The binder covers a patch of mostly hydrophobic strand residues, edged by charged side chains, loops and helices, on the KaiC domain of the circadian clock protein KaiC3 from Synechocystis sp. It is a 66-residue minibinder that meets this surface with a helix, four strands and their loops.

Target sequence: IRITSGSEELDRMCGSGFFRDSIILVSGATGTGKTLMVTEFMDGGVANGERCLVFAFEESREQLIRNATGWGVDFKQMEKEGKLKVVCRYPETTNLENHLIMMKDIIQEFKPNRVAVDSLSALERVSTLKSFREFIIGLTSFIKQQEIGGLFTSTTPNLLGGASITDAHISTITDSIILLRYVEMYGEMRRGITVLKMRGSMHDKDIREFSIDHQGMHIGKPFRNVTGILAGT

Starting binder: AVELTREEFKRFKSRFEEKDVLSAEKFDDELAVYQIALPQPGGPPRYYFLVVDGDDYTAQRLEPAQ

Folding the sequences together gives this model.
């Protein structure tokens, strides 16, 4: 059973959307479109009659609503209709155990079909590796128990800089990993999207160029379809 | 994107050095992503996007779409 990502193009890259009860990691540097993917995931859920819940730890409520409006998604109206709940918190106000308790309580009260966390990186910065790992396991186990689709954003790990997501082994408990990144070539920086992992399904192996405008994300062709590596040997 | 056998991956890997790696991102013990600028005689480098997932290897030569 599949649910839409909110993007027809991304759904095709994943075979036909995400699995209903899956944990999706969206990884990428600042400005690559992680919050847009959250926004489209919420919008796709609401459009299909689902109840959607966002935990935001990076931006204020007003910024998140403004961003969504700029991409053609009316979070304010969705909240008014009871289809969306936006919960904004400053990560440093308490520890991860208390954040998890609060999040579980809100999930149980609101009874969402989809939960997004934007971002795990914000929570990671105020925690130890051990507590962050325990938080992730606790949250993902709870979400899977409830048959909720979970989408989490995080900053892409850099091997030269040492990212705690790798040390927390979060990718091993996720069902799908979507990578958003800048692609450098010939003096240009372009936005690229790829599906790195899709447990239980085939997925598009290409990194594809995408753009962002007032109607959201637009995923295009693969960066190149010149015959590959083996022809050059 | 092209799926490489282990032997094809070893041959490709032998063509580049650590300095040719533009970025490297590791997601777990078996999943990593690289962007590579492979030097070419008399021309600009060739750009590649490489995904290593355990024993599965995928490479894609990068060019502007048009």

All structures and effects here come from computed models and comparisons between them, not from measurements. Every change is in the binder, and each mutant is compared with the working design, the best one so far.

## Mutant 1

Q: In strand 3, Tyr47 touches target Met185 and Tyr186, while Phe49 lies against target Arg181, Thr194 and Ile207. What do p.Tyr47Trp and p.Phe49Val do?

A: Predicted binding is essentially unchanged, so the starting binder stays. Trp47 keeps both neighbors, and its hydrogen bond moves from the backbone of target Tyr186 to that of Glu184. Val49 reaches only target Ile207, suggesting that the phenyl ring is dispensable, unless the two changes offset each other.

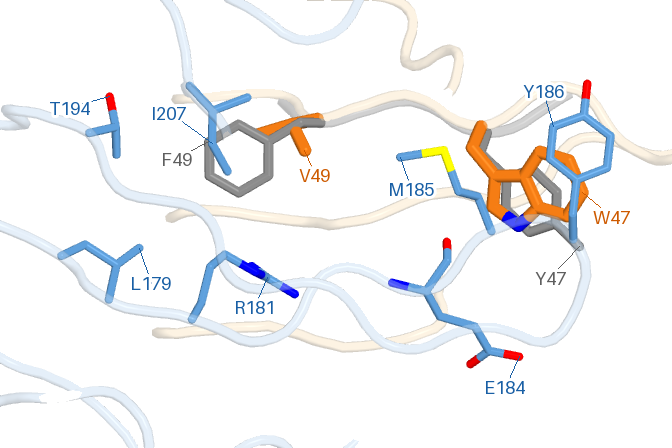
Changes p.Tyr47Trp and p.Phe49Val, with old side chains gray and new ones orange, beside target Arg181, Met185, Tyr186 and Ile207 in blue. Each close-up shows one of several predicted models, with close polar atoms joined by dashes; the text counts only contacts that most of the models share.

## Mutant 2

Q: Strand residues Ala24 and Val51 contact target Leu159 and Leu196, respectively, and loop residues Pro44 and Leu62 contact target Tyr186 and Phe223. What follows from p.Ala24Leu, p.Pro44Arg, p.Val51Arg and p.Leu62Asp?

A: Computed binding holds about level, and nothing is kept. The binder shifts, leaving Leu24 without a steady partner and Arg44 still on target Tyr186. Asp62 forms a salt bridge with target Arg181, while Arg51 hydrogen-bonds to the backbone of target Leu196 but approaches the like-charged Lys205. Gains and costs may cancel.

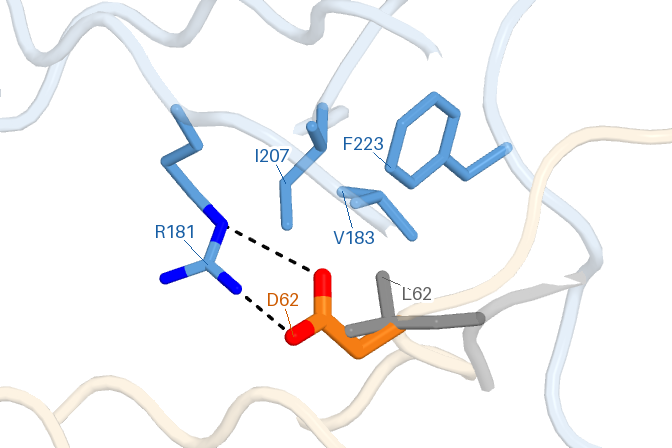
Change p.Leu62Asp near target Arg181 and Phe223, with the old binder laid onto the new pose.

## Mutant 3

Q: Glu25 in strand 1 touches target Thr156 and Pro157 and pairs with Arg181; loop residue Ala65 grazes target Glu209 and Pro222. How do p.Glu25Asp and p.Ala65Pro fare?

A: The pair is computed to be favorable and enters the working design. The shorter Asp25 preserves the salt bridge and rests against target Pro157 and Leu179. Pro65 settles against target Glu209, Lys221, Pro222 and Phe223, and its ring may stiffen the binder's tail. Either change could be responsible.

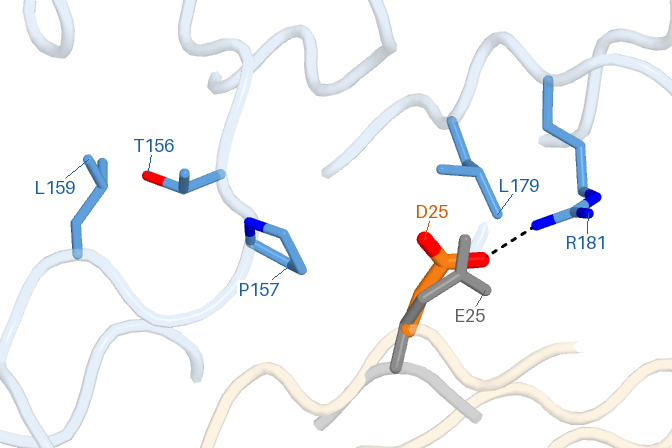
Change p.Glu25Asp with target Pro157, Leu179 and Arg181.

## Mutant 4

Q: At the binder's ends, Ala1 contacts target Lys205 and Asp206, and Gln66 brushes target Lys221 and Arg224. Phe49 spans target Arg181, Thr194 and Ile207. What comes of p.Ala1Met, p.Phe49Leu and p.Gln66Asp?

A: Predicted binding is improved, and all three are carried forward. Met1 keeps alanine's contacts, while Leu49 touches only target Ile207. Salt bridges form from binder Asp66 to target Arg190 and from binder Glu3 to target Lys205. The gain could reflect these charge pairs or an easier fit for leucine.

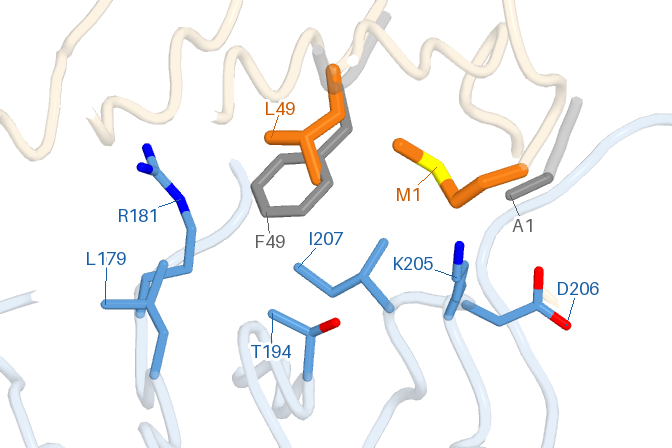
Changes p.Phe49Leu and p.Ala1Met with target Arg181, Lys205, Asp206 and Ile207.

## Mutant 5

Q: Met1 contacts target Lys205 and Asp206, helix residue Glu8 touches target Leu230, and Ser23 in strand 1 hydrogen-bonds to target Arg181. What do p.Met1Ala, p.Glu8Gln and p.Ser23Ala do?

A: They leave predicted binding about the same and are not adopted. Ala1 retains its partners and adds a backbone hydrogen bond to target Asn225, Gln8 stays on target Leu230, and Ala23 loses the hydrogen bond. Neither the methionine nor the serine hydroxyl seems essential.

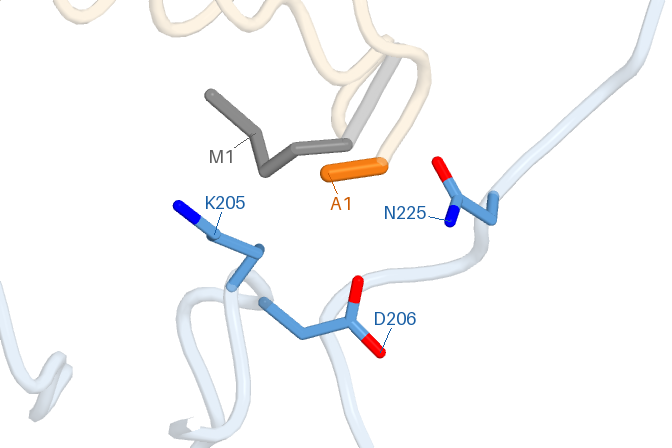
Change p.Met1Ala with target Lys205, Asp206 and Asn225.

## Mutant 6

Q: Val33 in strand 2 sits against target Leu179 and Leu196, and Leu49 against target Ile207. What is the effect of p.Val33Ala with p.Leu49Phe?

A: Computed binding goes down, and the working design stands. Ala33 hardly reaches the two leucines, while Phe49 spreads over target Leu179, Arg181, Thr194 and Ile207. Lost hydrophobic packing, an awkward ring or both may be the cause.

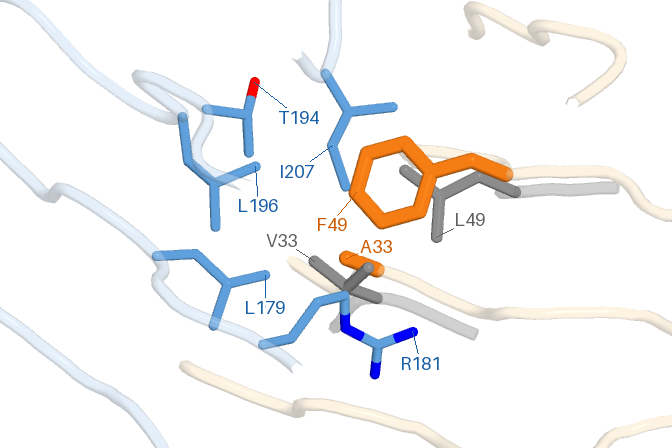
Changes p.Leu49Phe and p.Val33Ala with target Leu179, Leu196 and Ile207.

## Mutant 7

Q: Loop residue Val2 touches target Ile229. Asp28 in strand 1 lies against target His169 and hydrogen-bonds to Ile170 and Ser171. How do p.Val2Leu and p.Asp28Ile fare?

A: Predicted binding is greatly reduced, so both are dropped. Leu2 adds contact with target Leu230, and Ile28 now lies along target Ile165 to Asp167 and Ala168. An isoleucine side chain cannot make aspartate's hydrogen bonds, which makes it the likelier cause.

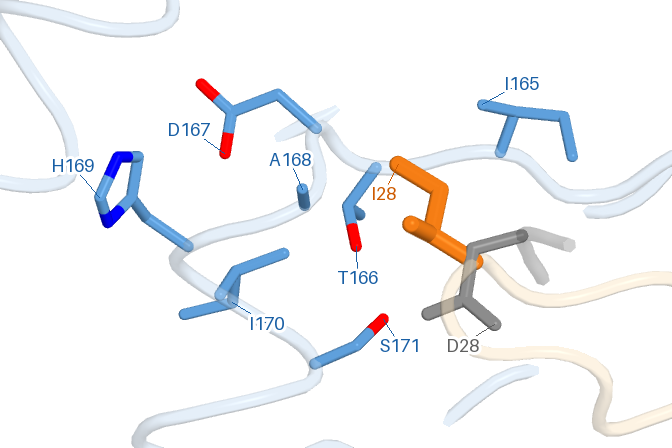
Change p.Asp28Ile beside the target stretch from Ile165 to Ser171.

## Mutant 8

Q: Met1 contacts target Lys205 and Asp206, Ser23 target Arg181, and Leu49 target Ile207; Leu38 in strand 2 has no steady partner. What follows from p.Met1Ala, p.Ser23Ala, p.Leu38Glu and p.Leu49Phe?

A: The set is computed to be unfavorable and is discarded. Ala1 keeps its partners, Ala23 gives up a hydrogen bond, and Glu38 stays off the target. Phe49 adds target Arg181 and Thr194, but binder Asp25 leaves target Leu179, so the ring may disturb nearby packing.

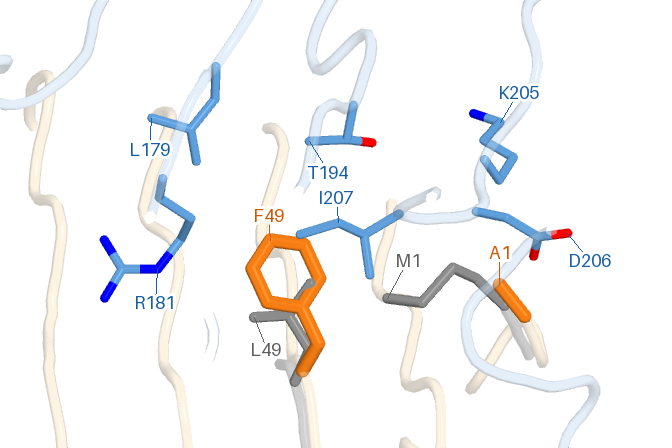
Changes p.Leu49Phe and p.Met1Ala with target Arg181, Thr194, Lys205 and Ile207.

## Mutant 9

Q: With Met1 on target Lys205 and Asp206, and Leu49 on target Ile207, what do p.Met1Ala and p.Leu49Phe do by themselves?

A: Computed binding goes down, and neither is kept. Ala1 adds a backbone hydrogen bond to target Asn225. Phe49 again reaches target Arg181 and Thr194 as binder Asp25 loses target Leu179. Since mutant 5 tolerates Ala1, suspicion falls on phenylalanine, despite its broader contact.

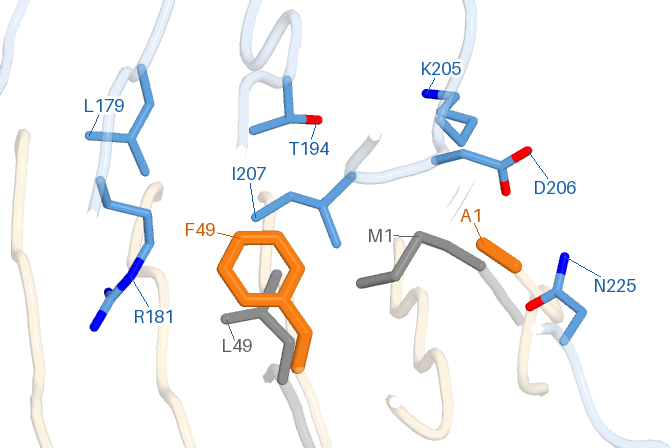
Changes p.Met1Ala and p.Leu49Phe with target Arg181, Lys205, Ile207 and Asn225.

## Mutant 10

Q: Met1 contacts target Lys205 and Asp206, Gln60 in strand 4 touches target Arg224, and Asp66 pairs with target Arg190. What comes of p.Met1Ser, p.Gln60Phe and p.Asp66Gln?

A: This combination is computed to be strongly unfavorable and is set aside. The binder shifts, placing Ser1 on target Asn225 and Phe60 on target Asp206 and Ile207, while Gln66 loses the salt bridge. A bulky ring at this polar edge may force the shift, though no change is isolated.

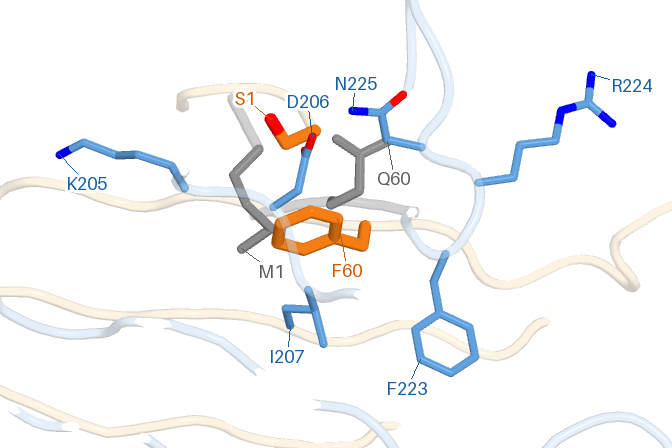
Changes p.Gln60Phe and p.Met1Ser with target Asp206, Ile207, Arg224 and Asn225.

## Mutant 11

Q: Loop residue Asp29 skims target Gly162, Ala163 and His169, and Leu49 touches target Ile207. What do p.Asp29Phe and p.Leu49Tyr do?

A: Computed binding goes down sharply, leaving the working design as it is. Phe29 finds no lasting partner, and Tyr49 touches only target Ile207. Binder Asp28 loses its contacts with target His169 and Ile170. Disturbance there, or an ill-fitting ring at position 49, could account for the drop.

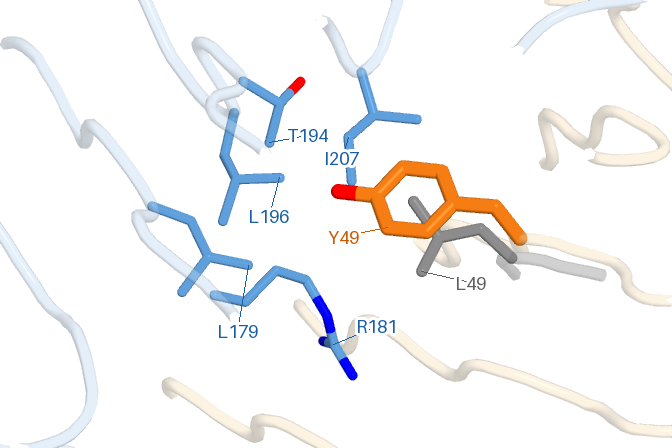
Change p.Leu49Tyr with target Leu179, Thr194, Leu196 and Ile207.

## Mutant 12

Q: Met1 contacts target Lys205 and Asp206, and Val33 target Leu179 and Leu196. Helix residue Lys10 and loop residue Lys19 lack steady partners. How do p.Met1Ala, p.Lys10Glu, p.Lys19Arg and p.Val33Ala fare?

A: Predicted binding is roughly unchanged, and none is retained. Ala1 keeps its partners, Glu10 and Arg19 stay off the target, and Ala33 only grazes the leucines. This apparent tolerance of Ala33 points to Phe49 as the problem in mutant 6.

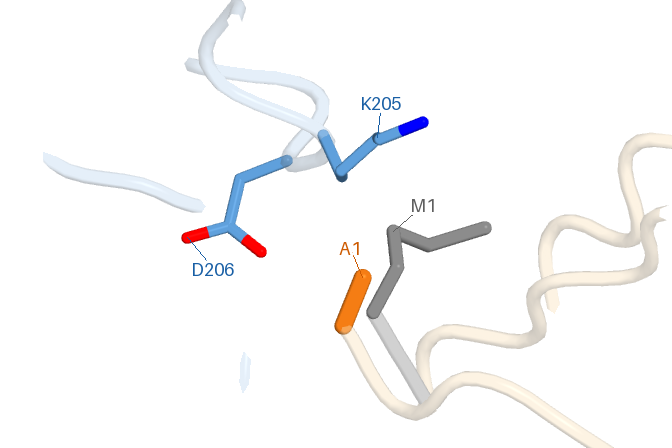
Change p.Met1Ala with target Lys205 and Asp206.

## Mutant 13

Q: Met1 contacts target Lys205 and Asp206, Glu8 target Leu230, and Leu49 target Ile207; helix residue Arg11 has no regular partner. What follows from p.Met1Ala, p.Glu8Gln, p.Arg11Ala and p.Leu49Phe?

A: Predicted binding is reduced by a wide margin, and the set is dropped. Ala1 and Gln8 hold the old contacts, Ala11 meets target Thr233, and Phe49 adds target Arg181 and Thr194. Phenylalanine probably contributes, but the contacts do not explain the size of the loss.

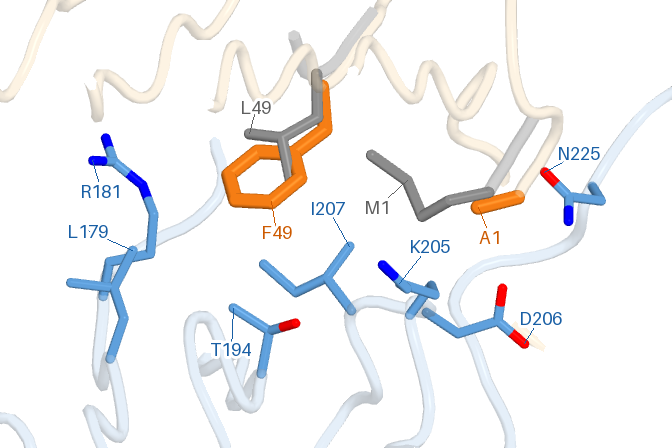
Changes p.Leu49Phe and p.Met1Ala with target Arg181, Thr194, Asp206 and Ile207.

## Mutant 14

Q: Met1 contacts target Lys205 and Asp206, Ser23 target Arg181, and Asp66 target Arg190; Asp53 in strand 3 has no steady partner. What do p.Met1Ala, p.Ser23Ala, p.Asp53Leu and p.Asp66Gln do?

A: Computed binding goes up slightly, making this the working design. Ala1 keeps its partners, while Ala23 and Gln66 give up a hydrogen bond and a salt bridge. Leu53 rests on target Lys197, and binder Leu31 gains target Ile177 and Leu196. Added nonpolar contact, perhaps along the lysine's hydrocarbon stem, may just outweigh the polar losses.

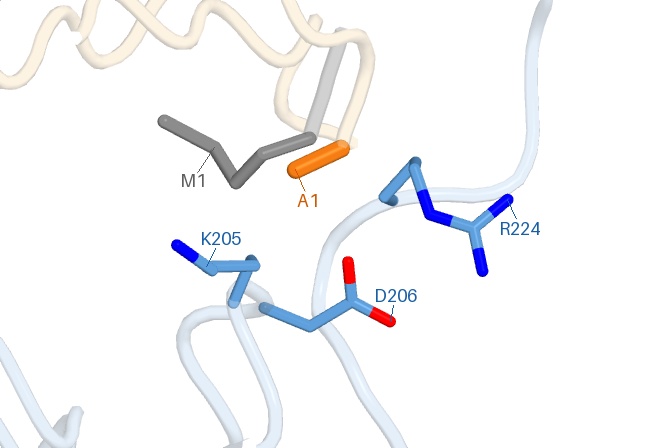
Change p.Met1Ala with target Lys205, Asp206 and Arg224.

## Mutant 15

Q: Ala24 in strand 1 and loop residue Gly43 have no steady partners here, and Leu49 touches target Ile207. What comes of p.Ala24Lys, p.Gly43Glu and p.Leu49Phe?

A: The trio is computed to be unfavorable and is not kept. Neither new charge finds a partner. Phe49 adds target Arg181 and Thr194 while binder Asp25 loses target Leu179, again suggesting that the ring fits less well than leucine.

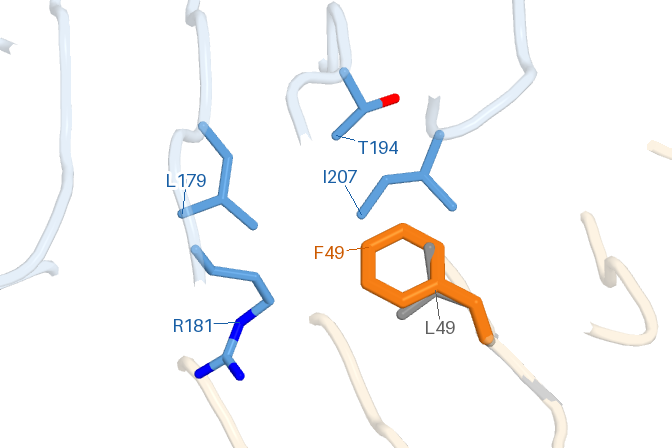
Change p.Leu49Phe with target Leu179, Arg181, Thr194 and Ile207.

## Mutant 16

Q: Val2 touches target Ile229. Tyr47 lies on target Met185 and Tyr186, hydrogen-bonding to the latter's backbone. How do p.Val2Ile and p.Tyr47Trp fare?

A: Predicted binding is reduced, and both are discarded. Ile2 stays on target Ile229, while Trp47 adds target Glu184 but loses the hydrogen bond. That loss may matter, since Trp47 makes a replacement bond in the neutral mutant 1, although Ile2 cannot be ruled out.

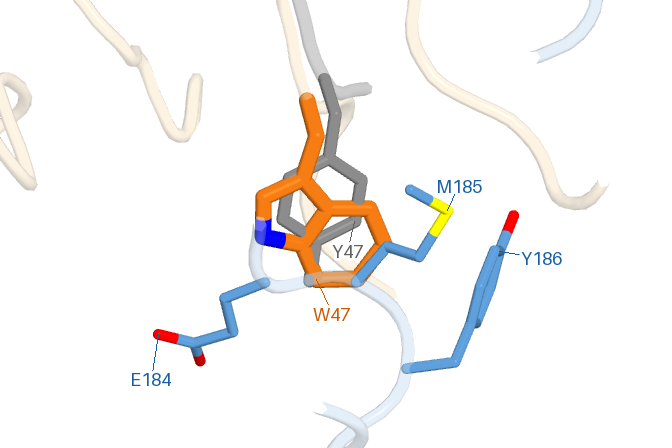
Change p.Tyr47Trp with target Glu184, Met185 and Tyr186.

## What this target wants

The best design overall is mutant 14: AVELTREEFKRFKSRFEEKDVLAADKFDDELAVYQIALPQPGGPPRYYLLVVLGDDYTAQRLEPPQ

Its predicted binding is greatly improved over the start, and its interface is modelled with confidence. It carries p.Ser23Ala, p.Glu25Asp, p.Phe49Leu, p.Asp53Leu and p.Ala65Pro, with positions 1 and 66 back at their starting residues.

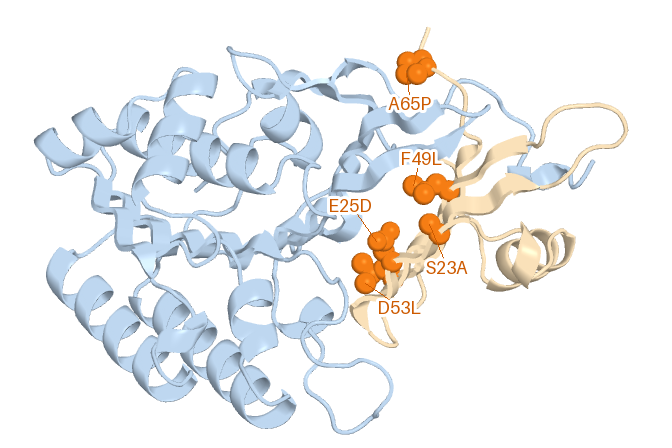
The final complex, with the target pale blue, the binder pale orange and side chains that differ from the start as orange spheres.

The predictions favor a hydrophobic center, with binder Phe27, Leu31, Val33 and Val51 covering the patch around target Ile177, Leu179 and Leu196, and leucine at binder position 49 against target Ile207. Binder Val2, Leu4, Phe12 and Tyr48 cover target Ile229 and Leu230. Several of these, including Phe27, are never varied, so their importance is inferred from contacts alone.

Around this center, the favored design has short acidic side chains, Asp25 for target Arg181 and Asp28 for target Ile170 and Ser171. It places Tyr47 on target Tyr186, Leu53 on target Lys197, a polar Gln60 beside target Asp206, and Pro65 on target Phe223.

The predictions argue against aromatic rings at binder position 49 and, less certainly, against large hydrophobic residues at 28, 29 and 60. Because changes always come in groups, these preferences remain inferences. The most consistent is for leucine over phenylalanine at position 49, even though phenylalanine touches more of the target.